The target is CbiO from Enterobacterales, the ATPase component of the energizing module of a cobalt ECF transporter. The sequence used here may be just one domain of it.

Target sequence: MAISSHDIDLIYEISDAVYVLRRGEVLAHGEPGEVFARSELMAQAGLTQPWLVKLHAQLGLPLCKTEENFLRGCEATR

Starting binder, a nanobody: QVQLQESGGGLVQAGGSLRLSCAASGSISSIDPMGWYRQAPGKQREFVAISRGTIIYYAGSVKGRFTISRDNAKNTVYLQMNSLEPEDTAVYYCNVLQGNGLYWGQGTQVTVSA

Backbone model:
Amino acid sequence: MAISSHDIDLIYEISDAVYVLRRGEVLAHGEPGEVFARSELMAQAGLTQPWLVKLHAQLGLPLCKTEENFLRGCEATR
Amino acid sequence: QVQLQESGGGLVQAGGSLRLSCAASGSISSIDPMGWYRQAPGKQREFVAISRGTIIYYAGSVKGRFTISRDNAKNTVYLQMNSLEPEDTAVYYCNVLQGNGLYWGQGTQVTVSA
């Protein structure tokens, strides 16, 4: 099954926990921001990283949960 | 595979303006982030601006002075730099995140004299 970039971006924003599989084996599980940030893991699973995660993992920008949060500079509500 | 080519750098006096261009080859979608980083001598490469679809985000140091824009039909991203200061002197690099890959141009020199 092929997962589109739109699907992975949505899964990232709505999920509290994720499992990444390859050939029926769990490669990793946990908090989506931590799991999806592992670029080599995602490549092994044949998945594209969510765009918010790509910015963090590959370009060093702050990790944001949603597009709306990113537009606010990833400021946490305190 | 994506190849990027920056242009538009040069020497300008403080207070002046420059416009950088970066043309990308290959299959680039409007939702693939494209942006600008810069590196001054002896310093680490630092974020300047990024564009993805309608989303635009700037480093605090350039916000209000620099404007990123994008022509998706030409696979080109631009950086309009106004009110330039000597501390903006750097090699400016264009990048794109396509798929799980990160691609960089070779850079264009911007020098701002006092």
């Amino acid at each position: 099954m092929a997962i589109s970039s739109h699907d992975i971006d949505l899964i990232y924003e709505i999920s509290d926990a994720v499992y990444v599989l390859r050939r029926g084996e769990v490669l990793a599980h946990g908090e989506p921001g931590e799991v999806f940030a592992r670029s080599e893991l995602m490549a092994q699973a044949g998945l594209t990283q969510p765009w918010l995660v790509k910015l963090h993992a590959q370009l060093g920008l702050p990790l944001c949960k949603t597009e709306e949060n990113f537009l606010r500079g990833c400021e946490a509500t305190r | 595979q994506v190849q990027l080519q920056e242009s538009g750098g040069g020497l300008v006096q403080a207070g002046g303006s420059l416009r950088l261009s970066c043309a990308a080859s290959g299959s680039i979608s409007s939702i693939d982030p494209m942006g600008w980083y810069r590196q001054a001598p002896g310093k680490q490469r630092e974020f300047v601006a990024i564009s993805r679809g309608t989303i635009i985000y700037y480093a605090g140091s350039v916000k209000g002075r620099f404007t990123i824009s994008r022509d998706n039909a030409k696979n080109t991203v631009y950086l309009q730099m106004n009110s330039l200061e000597p501390e903006d002197t750097a090699v400016y690099y264009c990048n794109v995140l396509q798929g799980n890959g990160l691609y960089w141009g070779q850079g264009t020199q911007v020098t701002v004299s006092a």

The site is largely helical. The target's Trp51, Leu55, Leu59, Leu61 and Phe70 offer hydrophobic surface, while its Asp9, Lys54, Gln58 and Glu67 offer polar groups. Numbering is sequential along each chain and follows no antibody scheme.

All structures and outcomes here are computed, not measured by experiment. Each design is made from the running best and compared with it.

## Design 1: P33A

Does binding get worse or better with P33A? Much worse, the prediction says. The binder's Pro33, in CDR1, rests against the target's Leu55, and with alanine no reliable pose emerges. Proline's ring may supply both packing and loop rigidity.

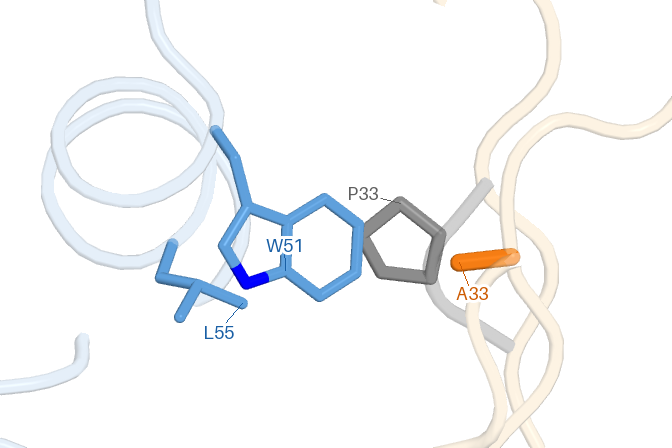
P33A beside the target's Trp51 and Leu55, with the old side chain gray, the new one orange and target residues blue. These views use one predicted model apiece and draw its polar contacts as dashes; a bond that most other predictions lack is treated as absent in the text.

## Design 2: L97S

What happens when the binder carries L97S? Predicted binding deteriorates sharply. Leu97, in the binder's CDR3, lies against the target's Lys54, Leu55, Gln58 and Leu59. The variant cannot be placed with confidence, but a small, polar serine would presumably leave that helix face uncovered.

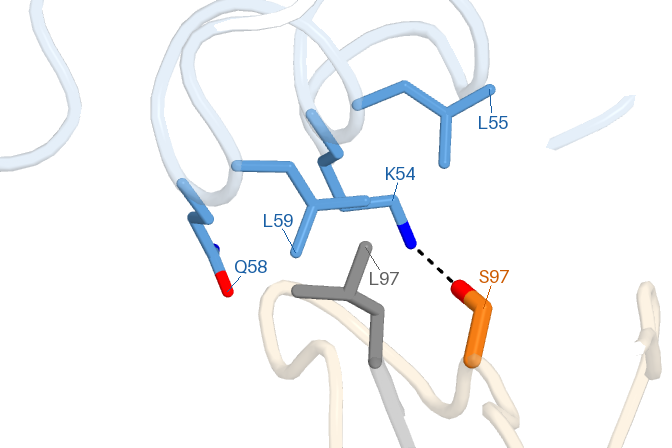
L97S with the target's Lys54, Leu55, Gln58 and Leu59.

## Design 3: Y57L+N100S

Does Y57L+N100S make this a weaker binder? Yes, it is predicted to be weaker. The binder's Tyr57 (CDR2) touches the target's Phe70 and Gly73. Its Asn100 (CDR3) touches the target's Thr48 and hydrogen-bonds to the backbone of Leu47 and Gln49. Serine may be too short for those bonds, but there is no dependable pose, and either mutation could be responsible.

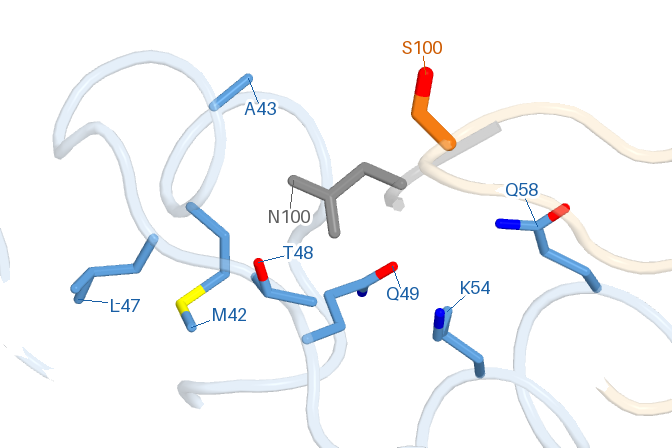
N100S near the target's Leu47, Thr48 and Gln49.

## Design 4: I55M+N100Y

Is I55M+N100Y a stronger binder? No, it is modelled as weaker. The binder's Ile55, in CDR2, contacts the target's Trp51, Glu67 and Phe70. Flexible methionine might fit there less snugly, or tyrosine might forfeit the asparagine's hydrogen bonds. The pose is uncertain, and the effects cannot be separated.

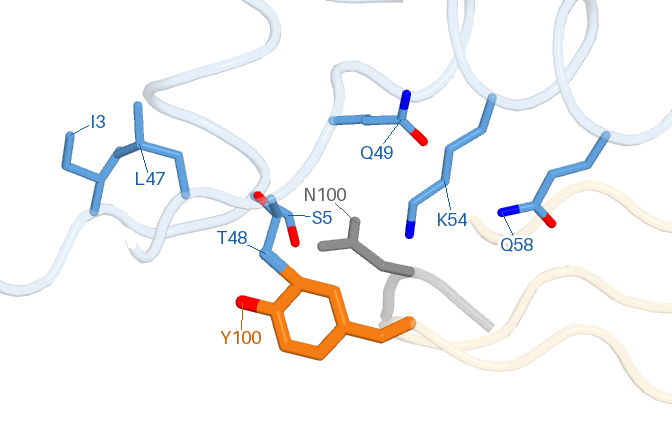
N100Y near the target's Ser5, Leu47, Thr48 and Gln49.

## Design 5: N100I

Is binding worse or better with N100I? Worse, by the prediction. No convincing complex emerges, but isoleucine's side chain cannot hydrogen-bond to the target's loop as asparagine does, and it apparently offers too little in exchange.

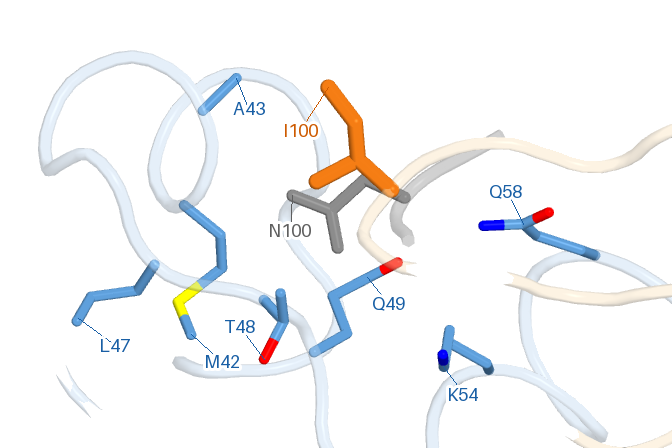
N100I with the target's Leu47, Gln49 and Gln58.

## Design 6: Y57K

What does Y57K do to binding? It is predicted to improve. Lysine keeps the tyrosine's contact with the target's Phe70, gives up Gly73 and adds a hydrogen bond to the Phe70 backbone. Its long, amine-tipped chain seems suited to packing and bonding at once. Although the binder's framework Tyr37 loses a hydrogen bond to the backbone of the target's Leu59, this becomes the running best.

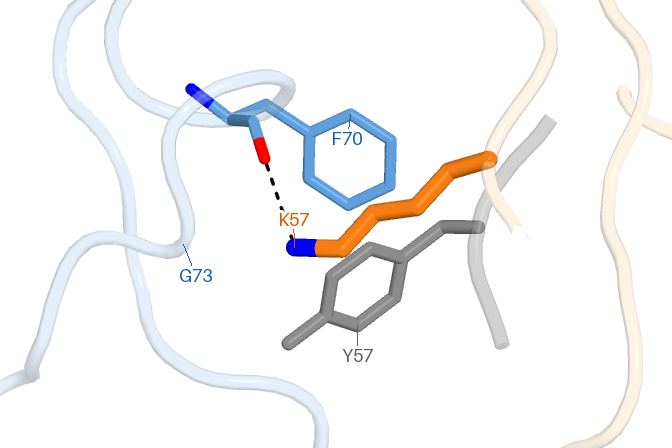
Y57K beside the target's Phe70 and Gly73.

## Design 7: I50D

Does I50D weaken binding? Yes, the computed loss is large. The binder's Ile50, in CDR2, sits against the target's Leu55 and Phe70. Aspartate yields no trustworthy pose, plausibly because burying a charge against those hydrophobic residues is costly.

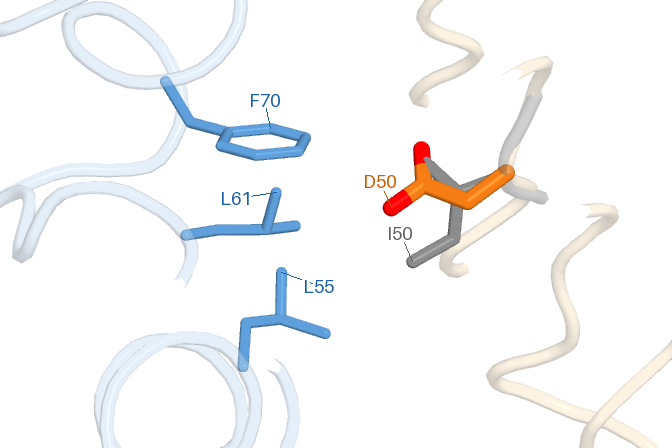
I50D laid onto the earlier design's pose, near the target's Leu55, Leu61 and Phe70.

## Design 8: N100F

Is the N100F variant a stronger binder? Yes, it is predicted to be stronger. The hydrogen bonds to the target's Leu47 and Gln49 go, but the ring settles against its Ser39, Met42, Ala43 and Gln49, and the binder's backbone still bonds to the target's Gln58. N100F joins Y57K in the running best.

A broad, nonpolar ring may repay the lost bonds where isoleucine cannot. The similar tyrosine came with a hydroxyl and with I55M, and both alternatives were tried before Y57K, so neither comparison is clean.

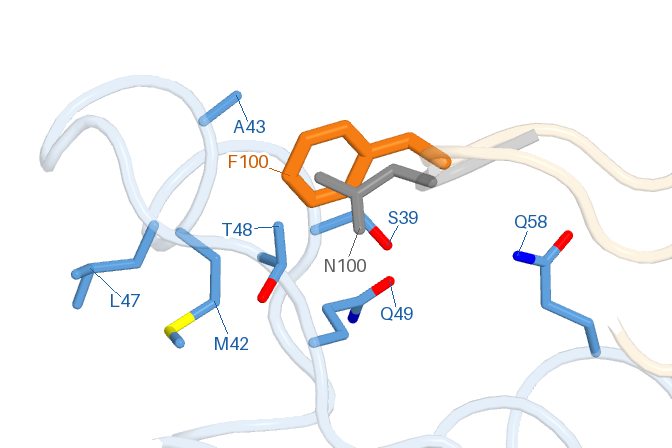
N100F with the target's Ser39, Met42, Ala43 and Gln49.

## Design 9: L97F+L102W

Does binding get worse or better with L97F+L102W? Far worse, according to the model. Both of these CDR3 leucines contact the target's Gln58 and Leu59. Larger aromatics may crowd that helix, though the variant has no reliable pose and neither mutation can be singled out.

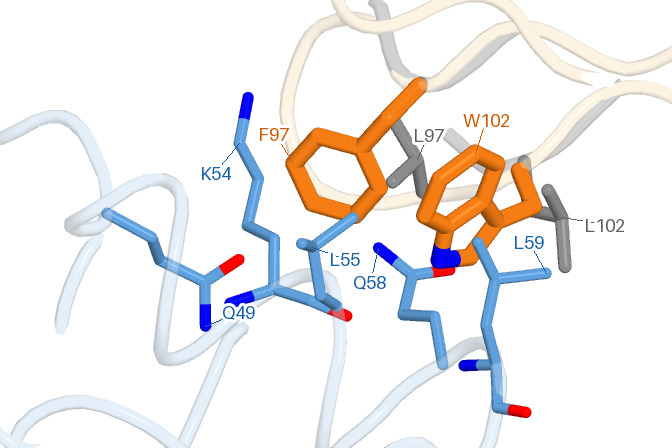
L97F+L102W laid onto the earlier design's pose, by the target's Leu55, Gln58 and Leu59.

## Design 10: L97S

What happens when the current running best carries L97S? Predicted binding again falls steeply, with no credible pose. The gains at binder positions 57 and 100 apparently cannot replace leucine's packing against the target helix.

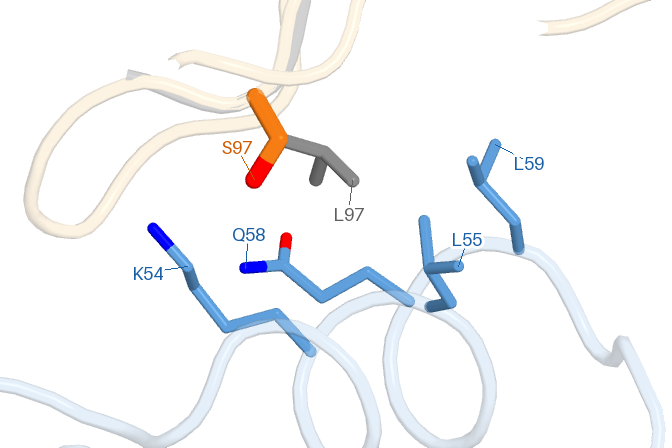
L97S laid onto the earlier design's pose, by the target's Lys54, Leu55, Gln58 and Leu59.

## Design 11: K57L

Does K57L make the binder weaker? Yes, weaker in the prediction. Leucine still touches the target's Phe70 but cannot hydrogen-bond to its backbone. The binder's Tyr37 regains its bond to the target's Leu59 without making up the difference, which suggests that lysine's amine matters more.

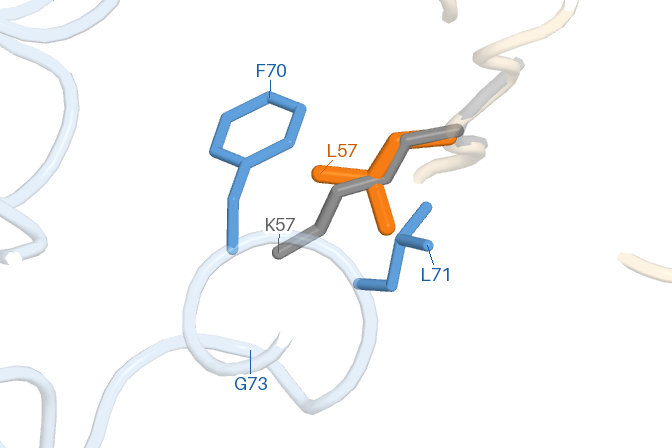
K57L beside the target's Phe70, Leu71 and Gly73.

## Design 12: G99L

Is G99L a stronger binder? No, it is modelled as much weaker. In CDR3, leucine keeps glycine's backbone hydrogen bond to the target's Lys54 and reaches its Ser5 and Thr48. The backbone of the binder's Gln98 gains a bond to that lysine too.

However, the binder's Leu97 loses the target's Gln58 and Leu59, and the binder's Phe100 loses the target's Ser39. The added side chain seems to shift the loop away from more valuable contacts.

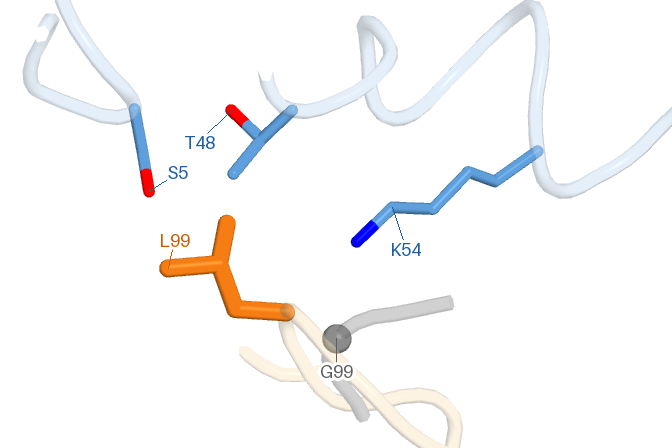
G99L with the target's Ser5, Thr48 and Lys54.

## Design 13: L102D

Is binding worse or better with L102D? It is expected to be worse. Aspartate retains the leucine's contact with the target's Gln58 but loses Leu59, probably because a short, charged side chain is a poor partner for a hydrophobic one.

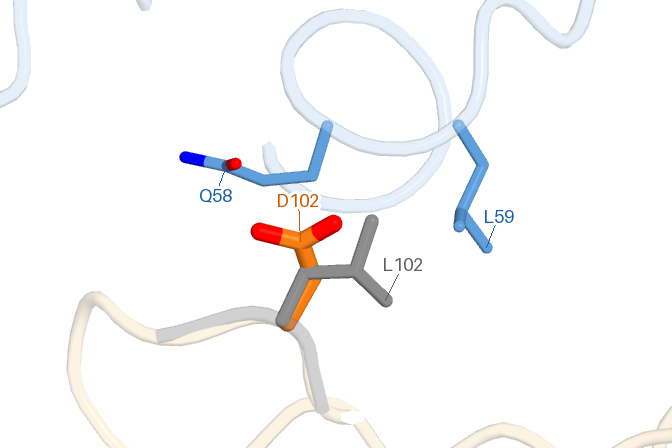
L102D beside the target's Gln58 and Leu59.

## Design 14: P33E

What happens to binding with P33E? It deteriorates greatly in the prediction, and the pose is unresolved. Glutamate would bring a charge near the target's Leu55, but since alanine also fares badly, losing the proline ring may be the shared cause.

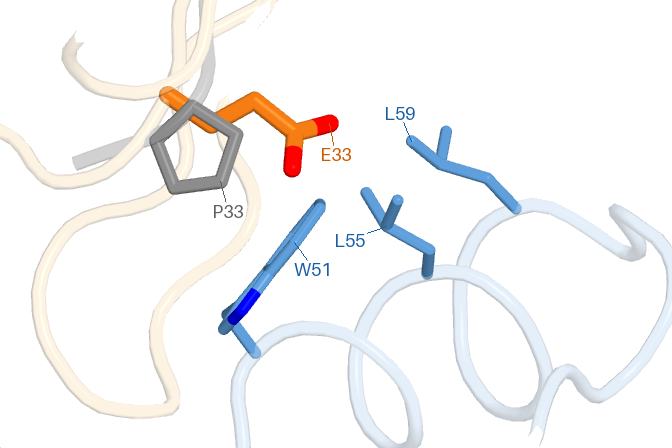
P33E laid onto the earlier design's pose, near the target's Trp51, Leu55 and Leu59.

## Design 15: R52V+G99L

Does R52V+G99L weaken the binder? Yes, predicted binding is far weaker, with no dependable pose. The binder's Arg52, in CDR2, forms a salt bridge with the target's Asp9 and leans on its Trp51. Valine cannot make that bridge, but G99L is very damaging alone, so valine's share is unknown.

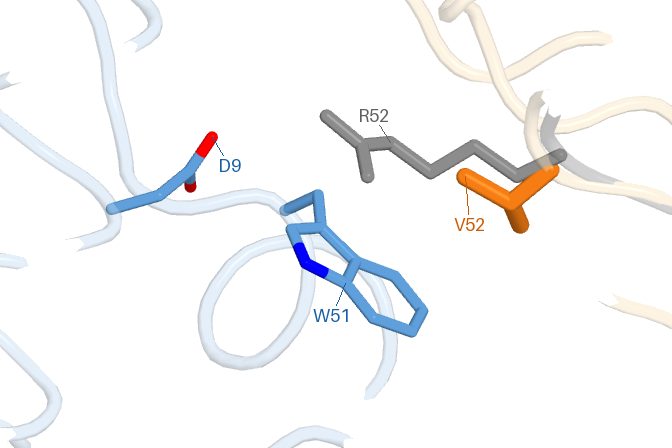
R52V laid onto the earlier design's pose, with the target's Asp9 and Trp51.

## Design 16: I55T+I56K

Is I55T+I56K a stronger binder? Yes, it is computed to be stronger, and it becomes the running best. Threonine gives up isoleucine's contacts with the target's Trp51 and Phe70, stays against Glu67, hydrogen-bonds to it and picks up Leu71. The neighboring CDR2 position, 56, only grazes the target's Leu71 as either isoleucine or lysine. Pairing a hydroxyl with a carboxylate is a plausible explanation, but neither mutation is tested alone.

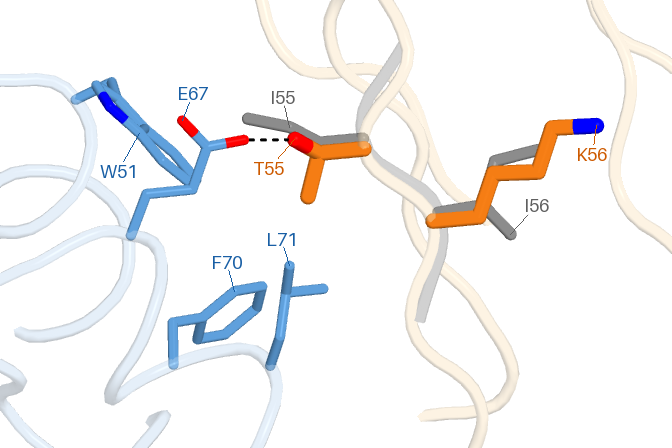
I55T+I56K with the target's Trp51, Glu67, Phe70 and Leu71.

## Design 17: R52I

Does binding get worse or better with R52I? Much worse, the model predicts, and it cannot place the binder reliably. Isoleucine lacks arginine's reach and charge, so losing the salt bridge to the target's Asp9, and perhaps the contact with its Trp51, is the likely cost.

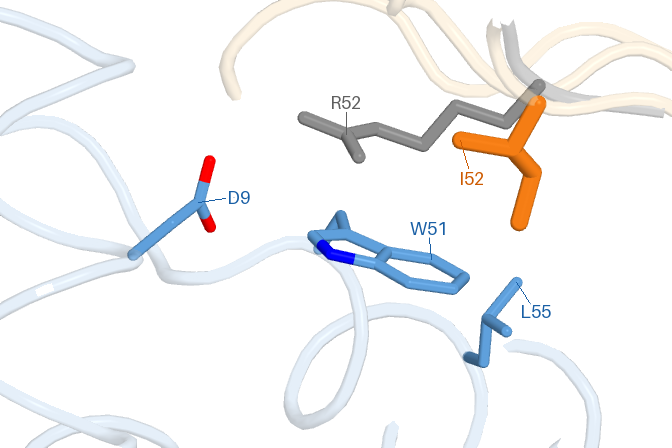
R52I laid onto the earlier design's pose, near the target's Asp9, Trp51 and Leu55.

## What this target wants

The overall best is design 16, carrying I55T+I56K+Y57K+N100F. It is predicted to bind far better than the starting nanobody, with moderate confidence in the modelled interface.

Final sequence: QVQLQESGGGLVQAGGSLRLSCAASGSISSIDPMGWYRQAPGKQREFVAISRGTTKKYAGSVKGRFTISRDNAKNTVYLQMNSLEPEDTAVYYCNVLQGFGLYWGQGTQVTVSA

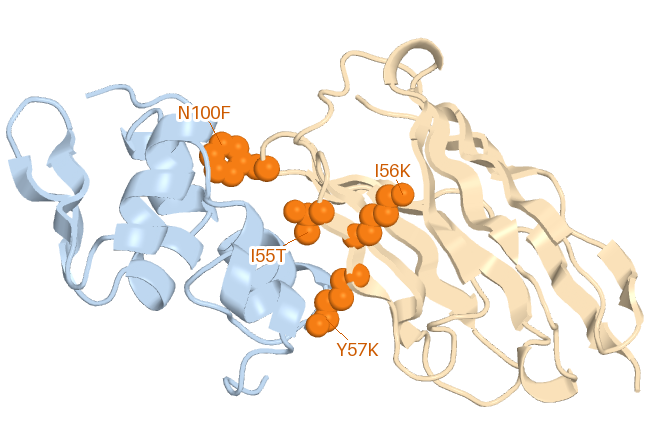
The whole final complex, with the target pale blue, the binder pale orange and the side chains of I55T+I56K+Y57K+N100F as orange spheres.

The predictions favor a hydrophobic center over the target's Leu55, Leu59 and Phe70, built from the binder's Pro33, Ile50, Leu97 and Leu102. Framework residues Tyr37, Phe47 and Trp104 add packing, though none is mutated here.

Around that center, they favor specific polar pairings: the binder's Arg52 with the target's Asp9, its Lys57 with the target's Phe70 backbone, and its Thr55, tested only alongside Lys56, with the target's Glu67. In CDR3, they prefer glycine at 99 and phenylalanine at 100, which reaches the target's Met42 and Ala43.

On the binder, the predictions argue against acidic residues at 33, 50 or 102, smaller side chains at 33 or 97, aliphatic replacements at 52 or 57, and enlarging 97 and 102 together. They also disfavor leucine at 99, whose new contacts come at the expense of existing packing.